Tuning an antibody interface against a pentatricopeptide repeat protein

The starting design is an antibody Fv that sits across helices and an intervening loop of a pentatricopeptide repeat-containing protein from Pentapetalae. All structures and binding effects described here are computed predictions, not experimental findings.

Target sequence: MELFCSLPNKGLQPDVWTYNIMIKGLCKERLTNEACILLEQIDGNCCPPNDVTYNTIIKGLLQNNETSKAMKYLQMMVGKGFLTDATIAAMCVDMLSADKIEKNV

Starting design: VH: QVQLVQSGAEVKETGESLNISCKVSGNNFTYYFISWVRQMPGNGLEWMGRILPFLSVINYRPSFQGHVTISADKSTSTAYLQWRSLKASDTAMYYCARSGWYSRSPDSLEPAFDIWGQGTMVTVSS VL: EIVMTQSPLTLPVTPGAPASISCRSSQSYVHSNGKTYLDWYLQKPGQSPQLLIYLVSNRLSGVPDRFSGSGSGTDFTLKISRVEAEDVGVYYCMQFNRYSDFGQGTRLEIK

Predicted complex (target, then binder):
């Protein structure tokens, strides 16, 4: 799935809403690598990801048991100043805290 | 309860370095944002940036990026605001403030600054 | 960044009278969870700021019920039904959208 993000083609490119639907669909098809690539392509060139974009890919990665990748995108999301969906952030904290609570505080 | 205790007042000269601190007691430092807020004499509040120790993530307001460094030490539950070279315009009161980044409650205070430090006055003379 | 514009900048009030402070944002922001992260803070003379209102209209525990917040979109209001001497200070609105953007402040004075 290729994106056309060059300046002369701005009138032809999808909006962030369309990209979010595509990312969700790719995650449902277990094509999580393709979803991640799509997000990073649109982030670099076309249309800035929004909070829905990040929440969508993080949820999809978690549902496909890709916890390490989900944490990577959580860091990216928070690093750009977006407020994470409270439910998704709590899931990530619970997964990591459950792994670590046995050892300390 | 939870307290944010800041380092004491500083009197410095232009060009000197400075590191001021904000120590958090009474809860898990790792899971909260610590923000720095500047108040220049006679002026309002300016958010400078924040750190979330859990993710090792720092956000800066663009006008402050490159001018200050925000950091944290999890082992001492302390956040820091640092200058490599102070300017006279850095004369201000500096507050640290805590906020959340997630909640399991529908009444979450997430980005609100519910607890503030007492402030650190920094005076920079030329 | 969101520019938060408060009015008035100085508000002299007779004790017992109502007060109203306006806060307007340069752009509307509603998080995907449906919430608007708009807060009100009070800085009393010589003190650190303190949270009064969060999520537009929720009073923090311990804040008197004479304080109320309202608004939506780009227009928000803090009201004090009957001003008391302890209410003197500078009031700030703040909206979260990637950054934490404060208004310039409204100084409430007793006259």
């Amino acid at each position: 799935m290729e994106l056309f993000c060059s300046l002369p083609n701005k009138g032809l490119q999808p909006d962030v809403w369309t990209y979010n639907i595509m990312i969700k669909g790719l995650c449902k098809e277990r094509l999580t690598n393709e979803a991640c690539i799509l997000l990073e392509q649109i982030d670099g060139n076309c249309c800035p990801p929004n909070d829905v974009t990040y929440n969508t890919i993080i949820k999809g990665l978690l549902q496909n048991n890709e916890t390490s990748k989900a944490m990577k995108y959580l860091q990216m999301m928070v690093g750009k100043g977006f407020l994470t969906d409270a439910t998704i952030a709590a899931m990530c904290v619970d997964m990591l805290s459950a792994d670590k609570i046995e050892k300390n505080v | 309860q939870v307290q944010l205790v800041q380092s004491g007042a500083e009197v410095k000269e232009t060009g000197e370095s400075l590191n001021i601190s904000c120590k958090v007691s009474g809860n898990n430092f790792t899971y909260y944002f610590i923000s720095w807020v500047r108040q220049m004499p006679g002026n309002g509040l300016e958010w400078m940036g924040r750190i979330l120790p859990f993710l090792s993530v720092i956000n800066y307001r663009p006008s402050f990026q490159g001018h200050v460094t925000i950091s944290a030490d999890k082992s001492t539950s302390t956040a820091y605001l640092q200058w490599r070279s102070l300017k006279a315009s850095d004369t201000a009161m500096y507050y640290c403030a805590r906020s959340g980044w997630y909640s399991r409650s529908p009444d979450s205070l997430e980005p609100a600054f519910d607890i503030w430090g007492q402030g650190t006055m920094v005076t920079v003379s030329s | 960044e969101i520019v938060m514009t408060q009015s008035p900048l100085t508000l002299p009030v007779t004790p017992g009278a109502p007060a109203s402070i306006s806060c307007r944002s340069s752009q509307s922001y509603v998080h995907s969870n449906g919430k608007t992260y708009l807060d009100w803070y009070l800085q009393k003379p010589g003190q650190s700021p303190q949270l009064l209102i969060y999520l537009v209209s929720n009073r923090l525990s311990g804040v008197p019920d004479r304080f109320s917040g309202s608004g939506s979109g780009t227009d928000f209001t803090l009201k004090i039904s009957r001003v008391e001497a302890e209410d003197v200070g500078v009031y700030y609105c703040m909206q979260f959208n990637r950054y934490s953007d404060f208004g310039q402040g409204t100084r409430l004075e007793i006259k």

HC and LC mark the antibody's heavy and light chains, each numbered sequentially. HC Phe33, Leu55 and Val57 gather around target Val78, while HC Asn59 hydrogen-bonds to the backbone of target Val78 and Gly79. HC Tyr31, Phe54 and Tyr102 cover a nonpolar strip formed by target Ala89, Val93 and Leu96, and HC Trp101 spans target Leu74 and Ala89. LC His31, Tyr37 and Phe96 surround target Leu83, and LC Ser32 hydrogen-bonds to target Asp51.

The first trial, HC F54L, leaves predicted binding essentially unchanged. Phenylalanine rests against target Val93 and Leu96, whereas the smaller leucine keeps only Leu96, and HC Leu55 loses its packing against target Gln75. The aromatic ring appears dispensable, but removing it brings no gain, so the starting design is kept.

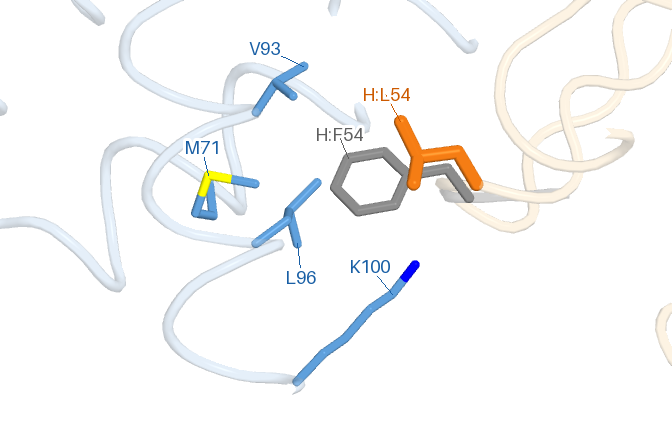
HC F54L near target Val93 and Leu96, with the old side chain in gray, the new one in orange and target residues in blue. Only one of the repeated predictions is pictured each time, with dashes for its possible hydrogen bonds; the description keeps to bonds found in a majority of the models.

HC F54Y/S103R/R104F is predicted to impair binding. HC Tyr54 keeps target Val93 but gives up Leu96. HC Arg103, replacing a serine that only grazes target Ala86, meets target Ala90 and forms a salt bridge with Asp94. HC Phe104 reaches target Val105, where arginine had no stable partner. These added contacts do not explain the decline, and they show that new interactions need not make a better design.

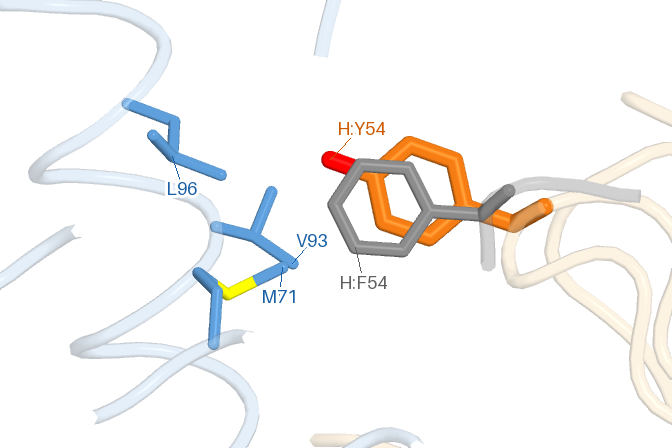
HC F54Y beside target Met71, Val93 and Leu96.

With HC F33I/L55Y/W101F, predicted binding is greatly reduced. The original side chains together cover target Leu74, Gln75, Val78 and Ala89, and the variant cannot be placed reliably on the target. All the replacements can make hydrophobic contacts, which suggests that shape matters here too, although no single substitution can be blamed.

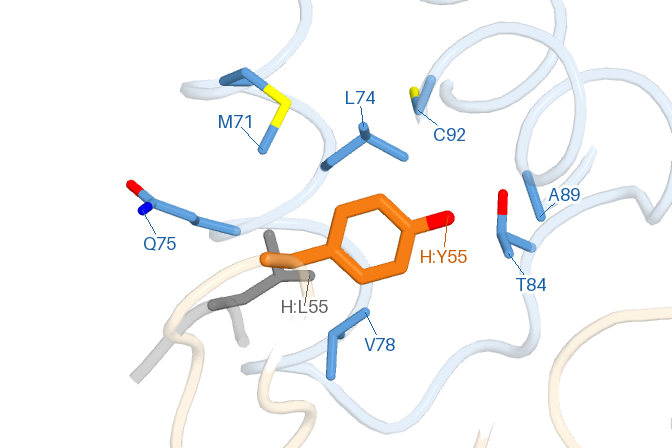
HC L55Y with target Leu74, Gln75, Val78 and their neighbors.

HC W101V, tried alone, is strongly disfavored by the calculation. Tryptophan lies between target Leu74 and Ala89, and with valine no dependable binding arrangement emerges. A short, branched side chain probably cannot bridge the distance covered by the broad indole ring.

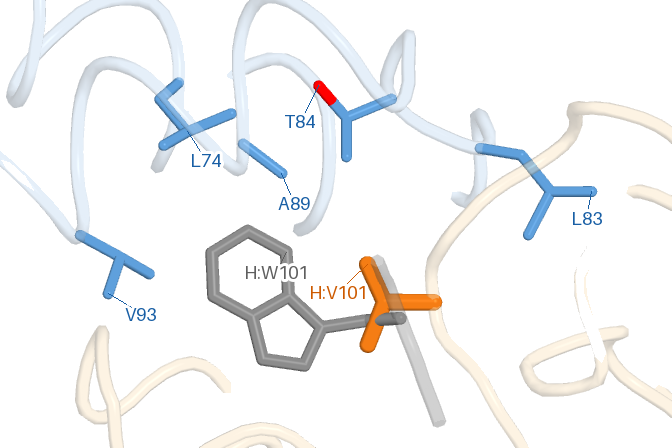
HC W101V among target Leu74, Thr84, Ala89 and Val93.

For HC F54Y on its own, predicted binding is about the same. This time tyrosine keeps target Leu96 and loses Val93, while HC Val57 shifts from target Gln75 to Gly79. The position seems tolerant, so the earlier decline with HC F54Y/S103R/R104F probably arises from the other substitutions or from the combination.

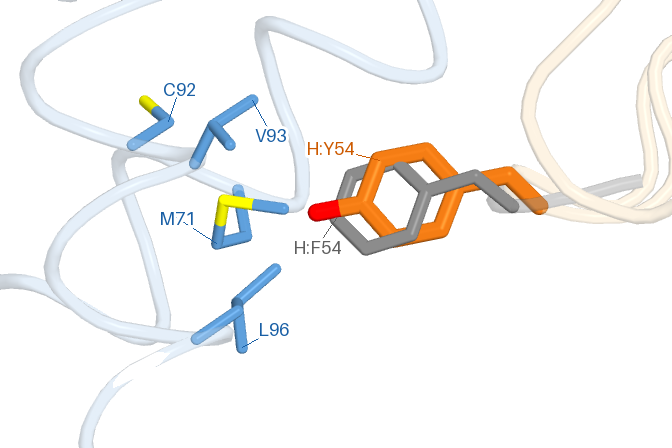
HC F54Y near target Cys92, Val93 and Leu96.

The next trial, HC Y31I/Y102V/E110V, is predicted to diminish binding sharply. Originally HC Tyr31 lies against target Val93, HC Tyr102 against target Ala89, and HC Glu110 just brushes target Leu83. The variant's placement is too uncertain to assign new contacts. Shortening both tyrosines may leave the helix poorly covered, but the loss of the glutamate could also contribute.

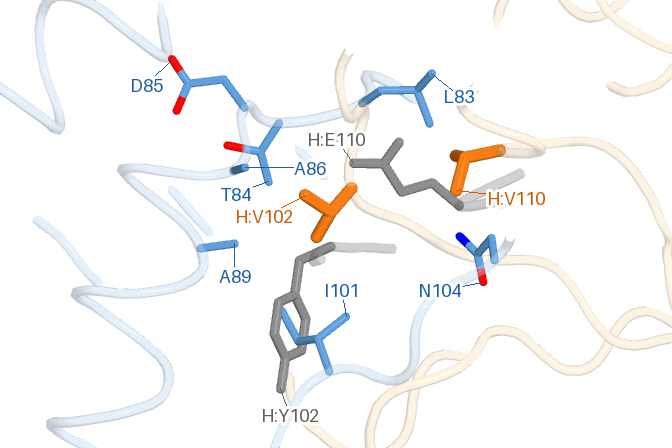
HC Y102V/E110V with target Leu83, Ala86 and Ala89.

Combining HC Y102L/E110M with LC F96M is predicted to impair binding. HC Leu102 still reaches target Ala89, but neither methionine settles against target Leu83, which LC Phe96 had covered and HC Glu110 had grazed. LC His31 gains packing with target Asp51, while HC Val57 loses target Gln75 and LC Arg98 loses target Phe82. A looser fit around the target loop is one plausible cause.

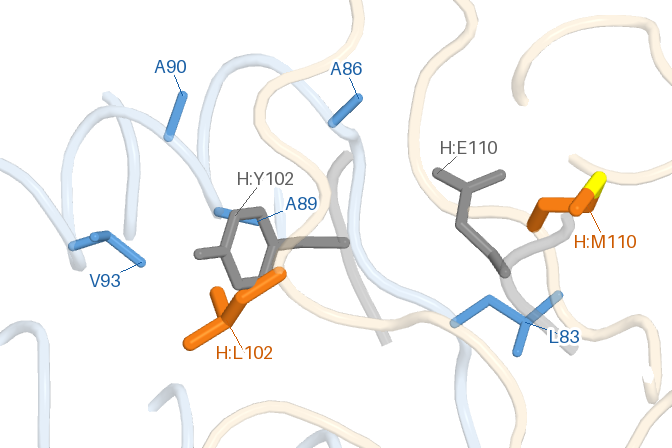
HC Y102L/E110M alongside target Leu83, Ala89 and Val93.

The calculation strongly disfavors HC L55P/V57I/Y102E. Before the change, HC Leu55 and Val57 lie along target Gln75 and Val78, and HC Tyr102 covers target Ala89. Afterward there is no trustworthy model of the complex. Proline could disturb the backbone hydrogen bond from HC Leu55 to target Gln75, and glutamate would bring charge to a nonpolar spot, but these effects cannot be separated.

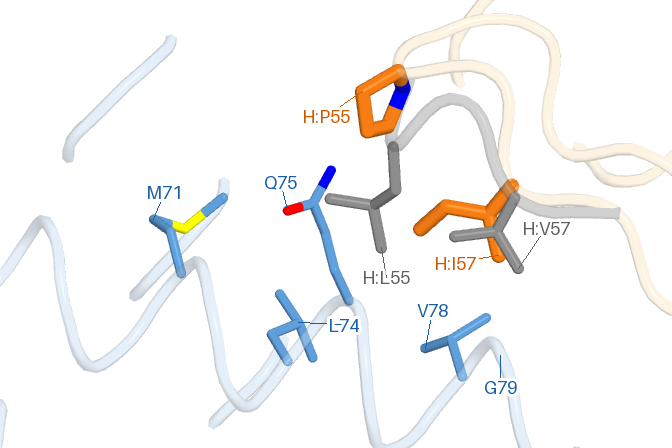
HC L55P/V57I, with the variant laid onto the earlier design's pose, near target Leu74, Gln75 and Val78.

For HC L55E/W101R with LC F96W, predicted binding is much reduced. HC Leu55 and Trp101 both contact target Leu74, and LC Phe96 contacts target Leu83, but their replacements find no convincing fit. Burying charges beside a leucine is likely to be costly, and the larger LC ring may add crowding.

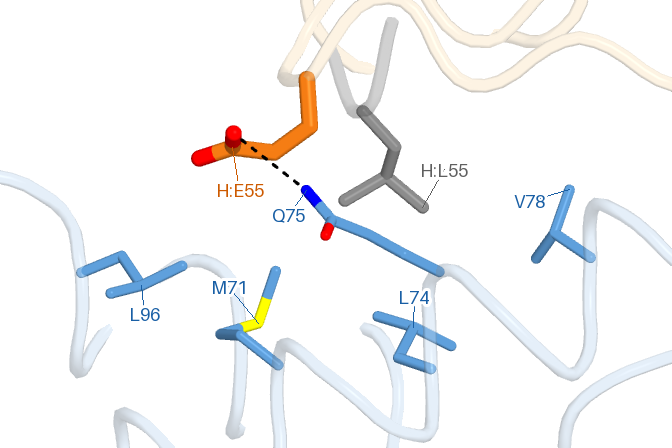
HC L55E facing target Leu74, Gln75 and Val78.

HC R50Q/L52W/N59D is predicted to impair binding severely. HC Arg50 and Leu52 only skim target Gly81 and Val78, respectively, while HC Asn59 bonds to the target backbone. No reliable contacts can be read from the variant. Aspartate lacks the amide that lets asparagine donate hydrogen bonds, and tryptophan needs more room than leucine, so either could contribute.

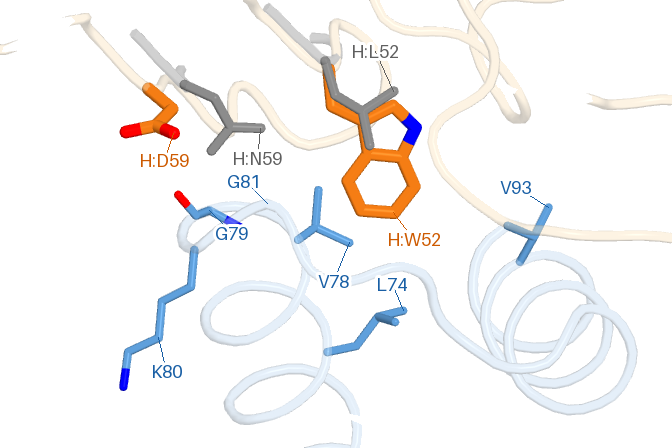
HC L52W/N59D around target Val78, Gly79 and Gly81.

HC W101M with LC H31K/S32Q is disfavored by the calculation. HC Met101 keeps target Ala89 and adds a backbone hydrogen bond to Thr84, but no longer reaches Leu74. LC Lys31 gives up histidine's packing and hydrogen bond with target Leu83, and LC Gln32 trades target Asp51 for Val52 and Asn55. The decline is milder than with HC W101V, perhaps because the longer methionine fills more of the tryptophan's space, though the LC changes blur the comparison.

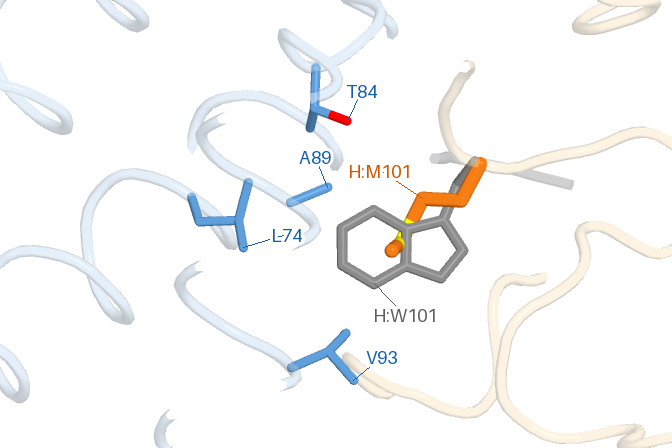
HC W101M with target Leu74, Thr84 and Ala89.

With LC H31Q, predicted binding is effectively unchanged. Glutamine loses histidine's contacts with target Leu83 and only brushes Gly81 and Phe82. Some HC contacts with target Gln75 and Val78 disappear as HC Phe54 picks up target Cys92. The histidine's hydrogen bond to the loop backbone therefore seems unnecessary.

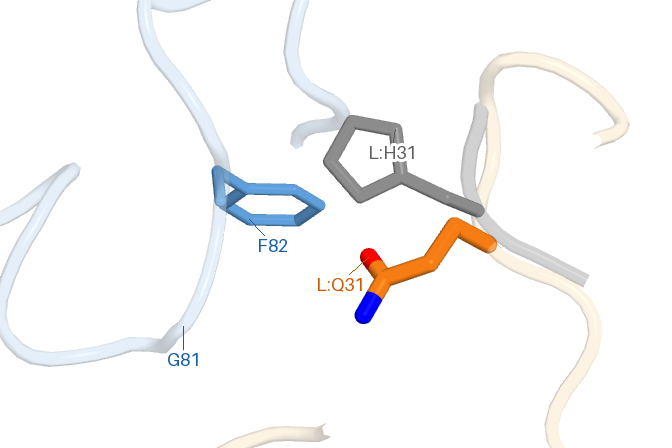
LC H31Q, with the old binder laid onto the new pose, beside target Gly81 and Phe82.

HC R104K makes no appreciable difference to predicted binding. Arginine has no lasting target contact, and lysine, which preserves the charge, only grazes target Ala86. HC Ser103 gains target Leu83 as LC Phe96 loses it, and LC Ser32 drops its backbone hydrogen bond to target Asp51. The starting design remains the best design so far.

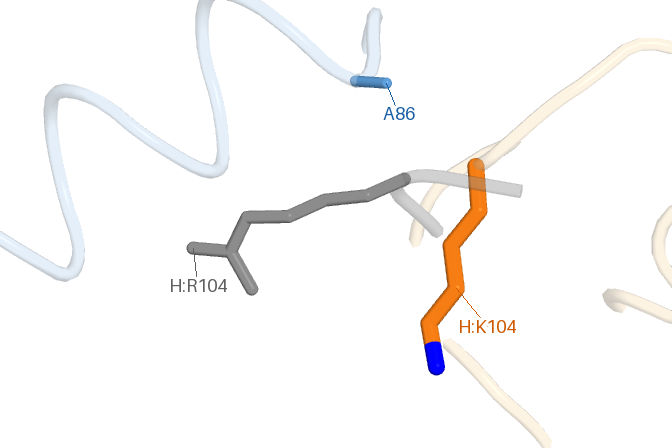
HC R104K, with the old binder laid onto the new pose, near target Ala86.

LC S100Y is predicted to improve binding. Neither serine nor tyrosine makes a persistent target contact, and the only change elsewhere is the loss of the backbone hydrogen bond from LC Ser32 to target Asp51. The contacts do not explain the gain, though an indirect effect on the antibody's loops is possible. This substitution is carried forward in the best design so far.

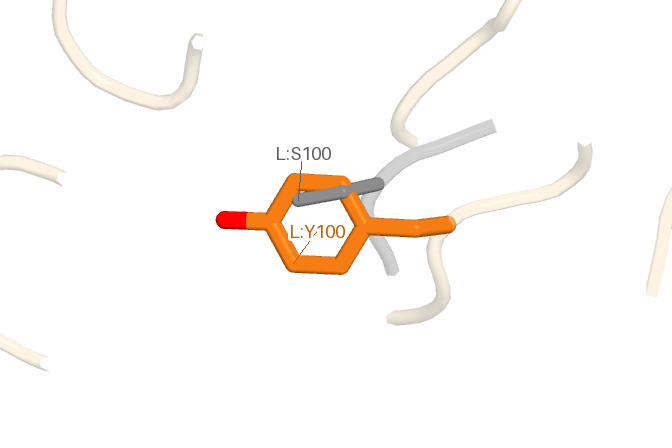
LC S100Y, with no target residue close enough to be drawn.

Added to that design, HC I58T with LC H31Y/N33D is predicted to boost binding. LC His31, which in this background hydrogen-bonds to target Asp51 and rests on Leu83, becomes a tyrosine that packs against both. HC Thr58 lightly touches target Gly79, where isoleucine made no steady contact, and LC position 33 stays unengaged. HC Leu52 closes onto target Val78, while HC Leu55 loses its backbone hydrogen bond to target Gln75. The larger ring may give a better fit, but the credit belongs to the set, and all three substitutions are kept.

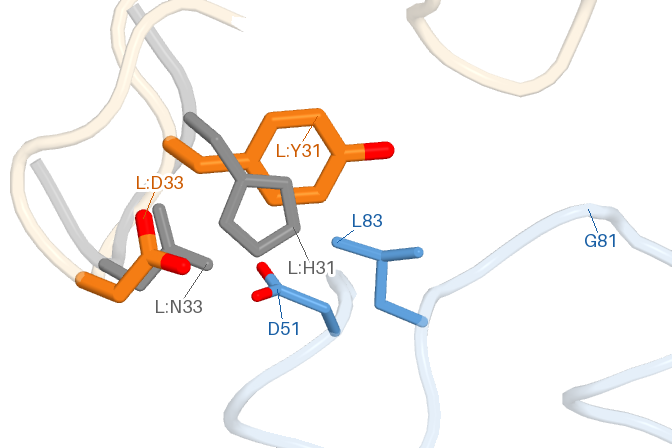
LC H31Y/N33D near target Asp51, Gly81 and Leu83.

The best design overall carries HC I58T and LC H31Y/N33D/S100Y. Its predicted binding is greatly improved over the start, with moderate confidence in the modelled interface.

Final design: VH: QVQLVQSGAEVKETGESLNISCKVSGNNFTYYFISWVRQMPGNGLEWMGRILPFLSVTNYRPSFQGHVTISADKSTSTAYLQWRSLKASDTAMYYCARSGWYSRSPDSLEPAFDIWGQGTMVTVSS VL: EIVMTQSPLTLPVTPGAPASISCRSSQSYVYSDGKTYLDWYLQKPGQSPQLLIYLVSNRLSGVPDRFSGSGSGTDFTLKISRVEAEDVGVYYCMQFNRYYDFGQGTRLEIK

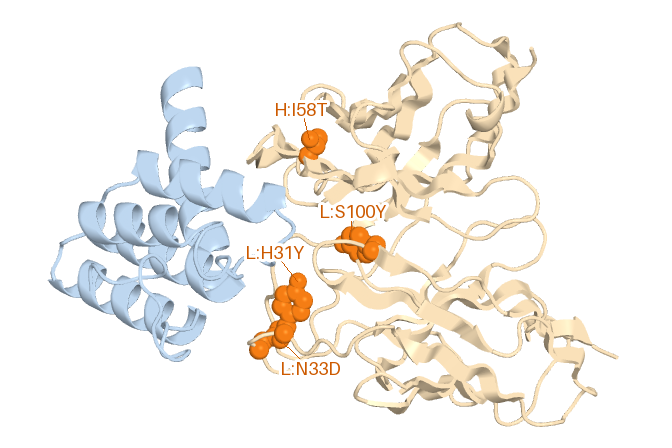
The whole final complex, with the target in pale blue, the binder in pale orange and side chains that differ from the start as orange spheres.

For this target, the predictions favor well-fitted nonpolar cover over Leu74, Val78, Ala89 and Val93. The clearest preference is for tryptophan at HC position 101, which in the final model touches target Leu74, Ala89 and Val93 and hydrogen-bonds to Thr84. Evidence from combined substitutions also supports keeping aliphatic HC Leu55 and Val57, aromatic HC Tyr31, Phe33 and Tyr102, and the neutral amide of HC Asn59. HC position 54 is more forgiving, accepting phenylalanine, leucine or tyrosine.

Around target Leu83, the favored design places the aromatic rings of LC Tyr31, Tyr37 and Phe96, with the small, polar LC Ser32 bonding to target Asp51 and LC Arg98 lying along target Lys80 to Phe82. LC Tyr100 is favored even without a direct contact. The predictions argue against shrinking HC Trp101, and against combinations that put charge or proline into the nonpolar HC contacts or uncover target Leu83 while altering those contacts.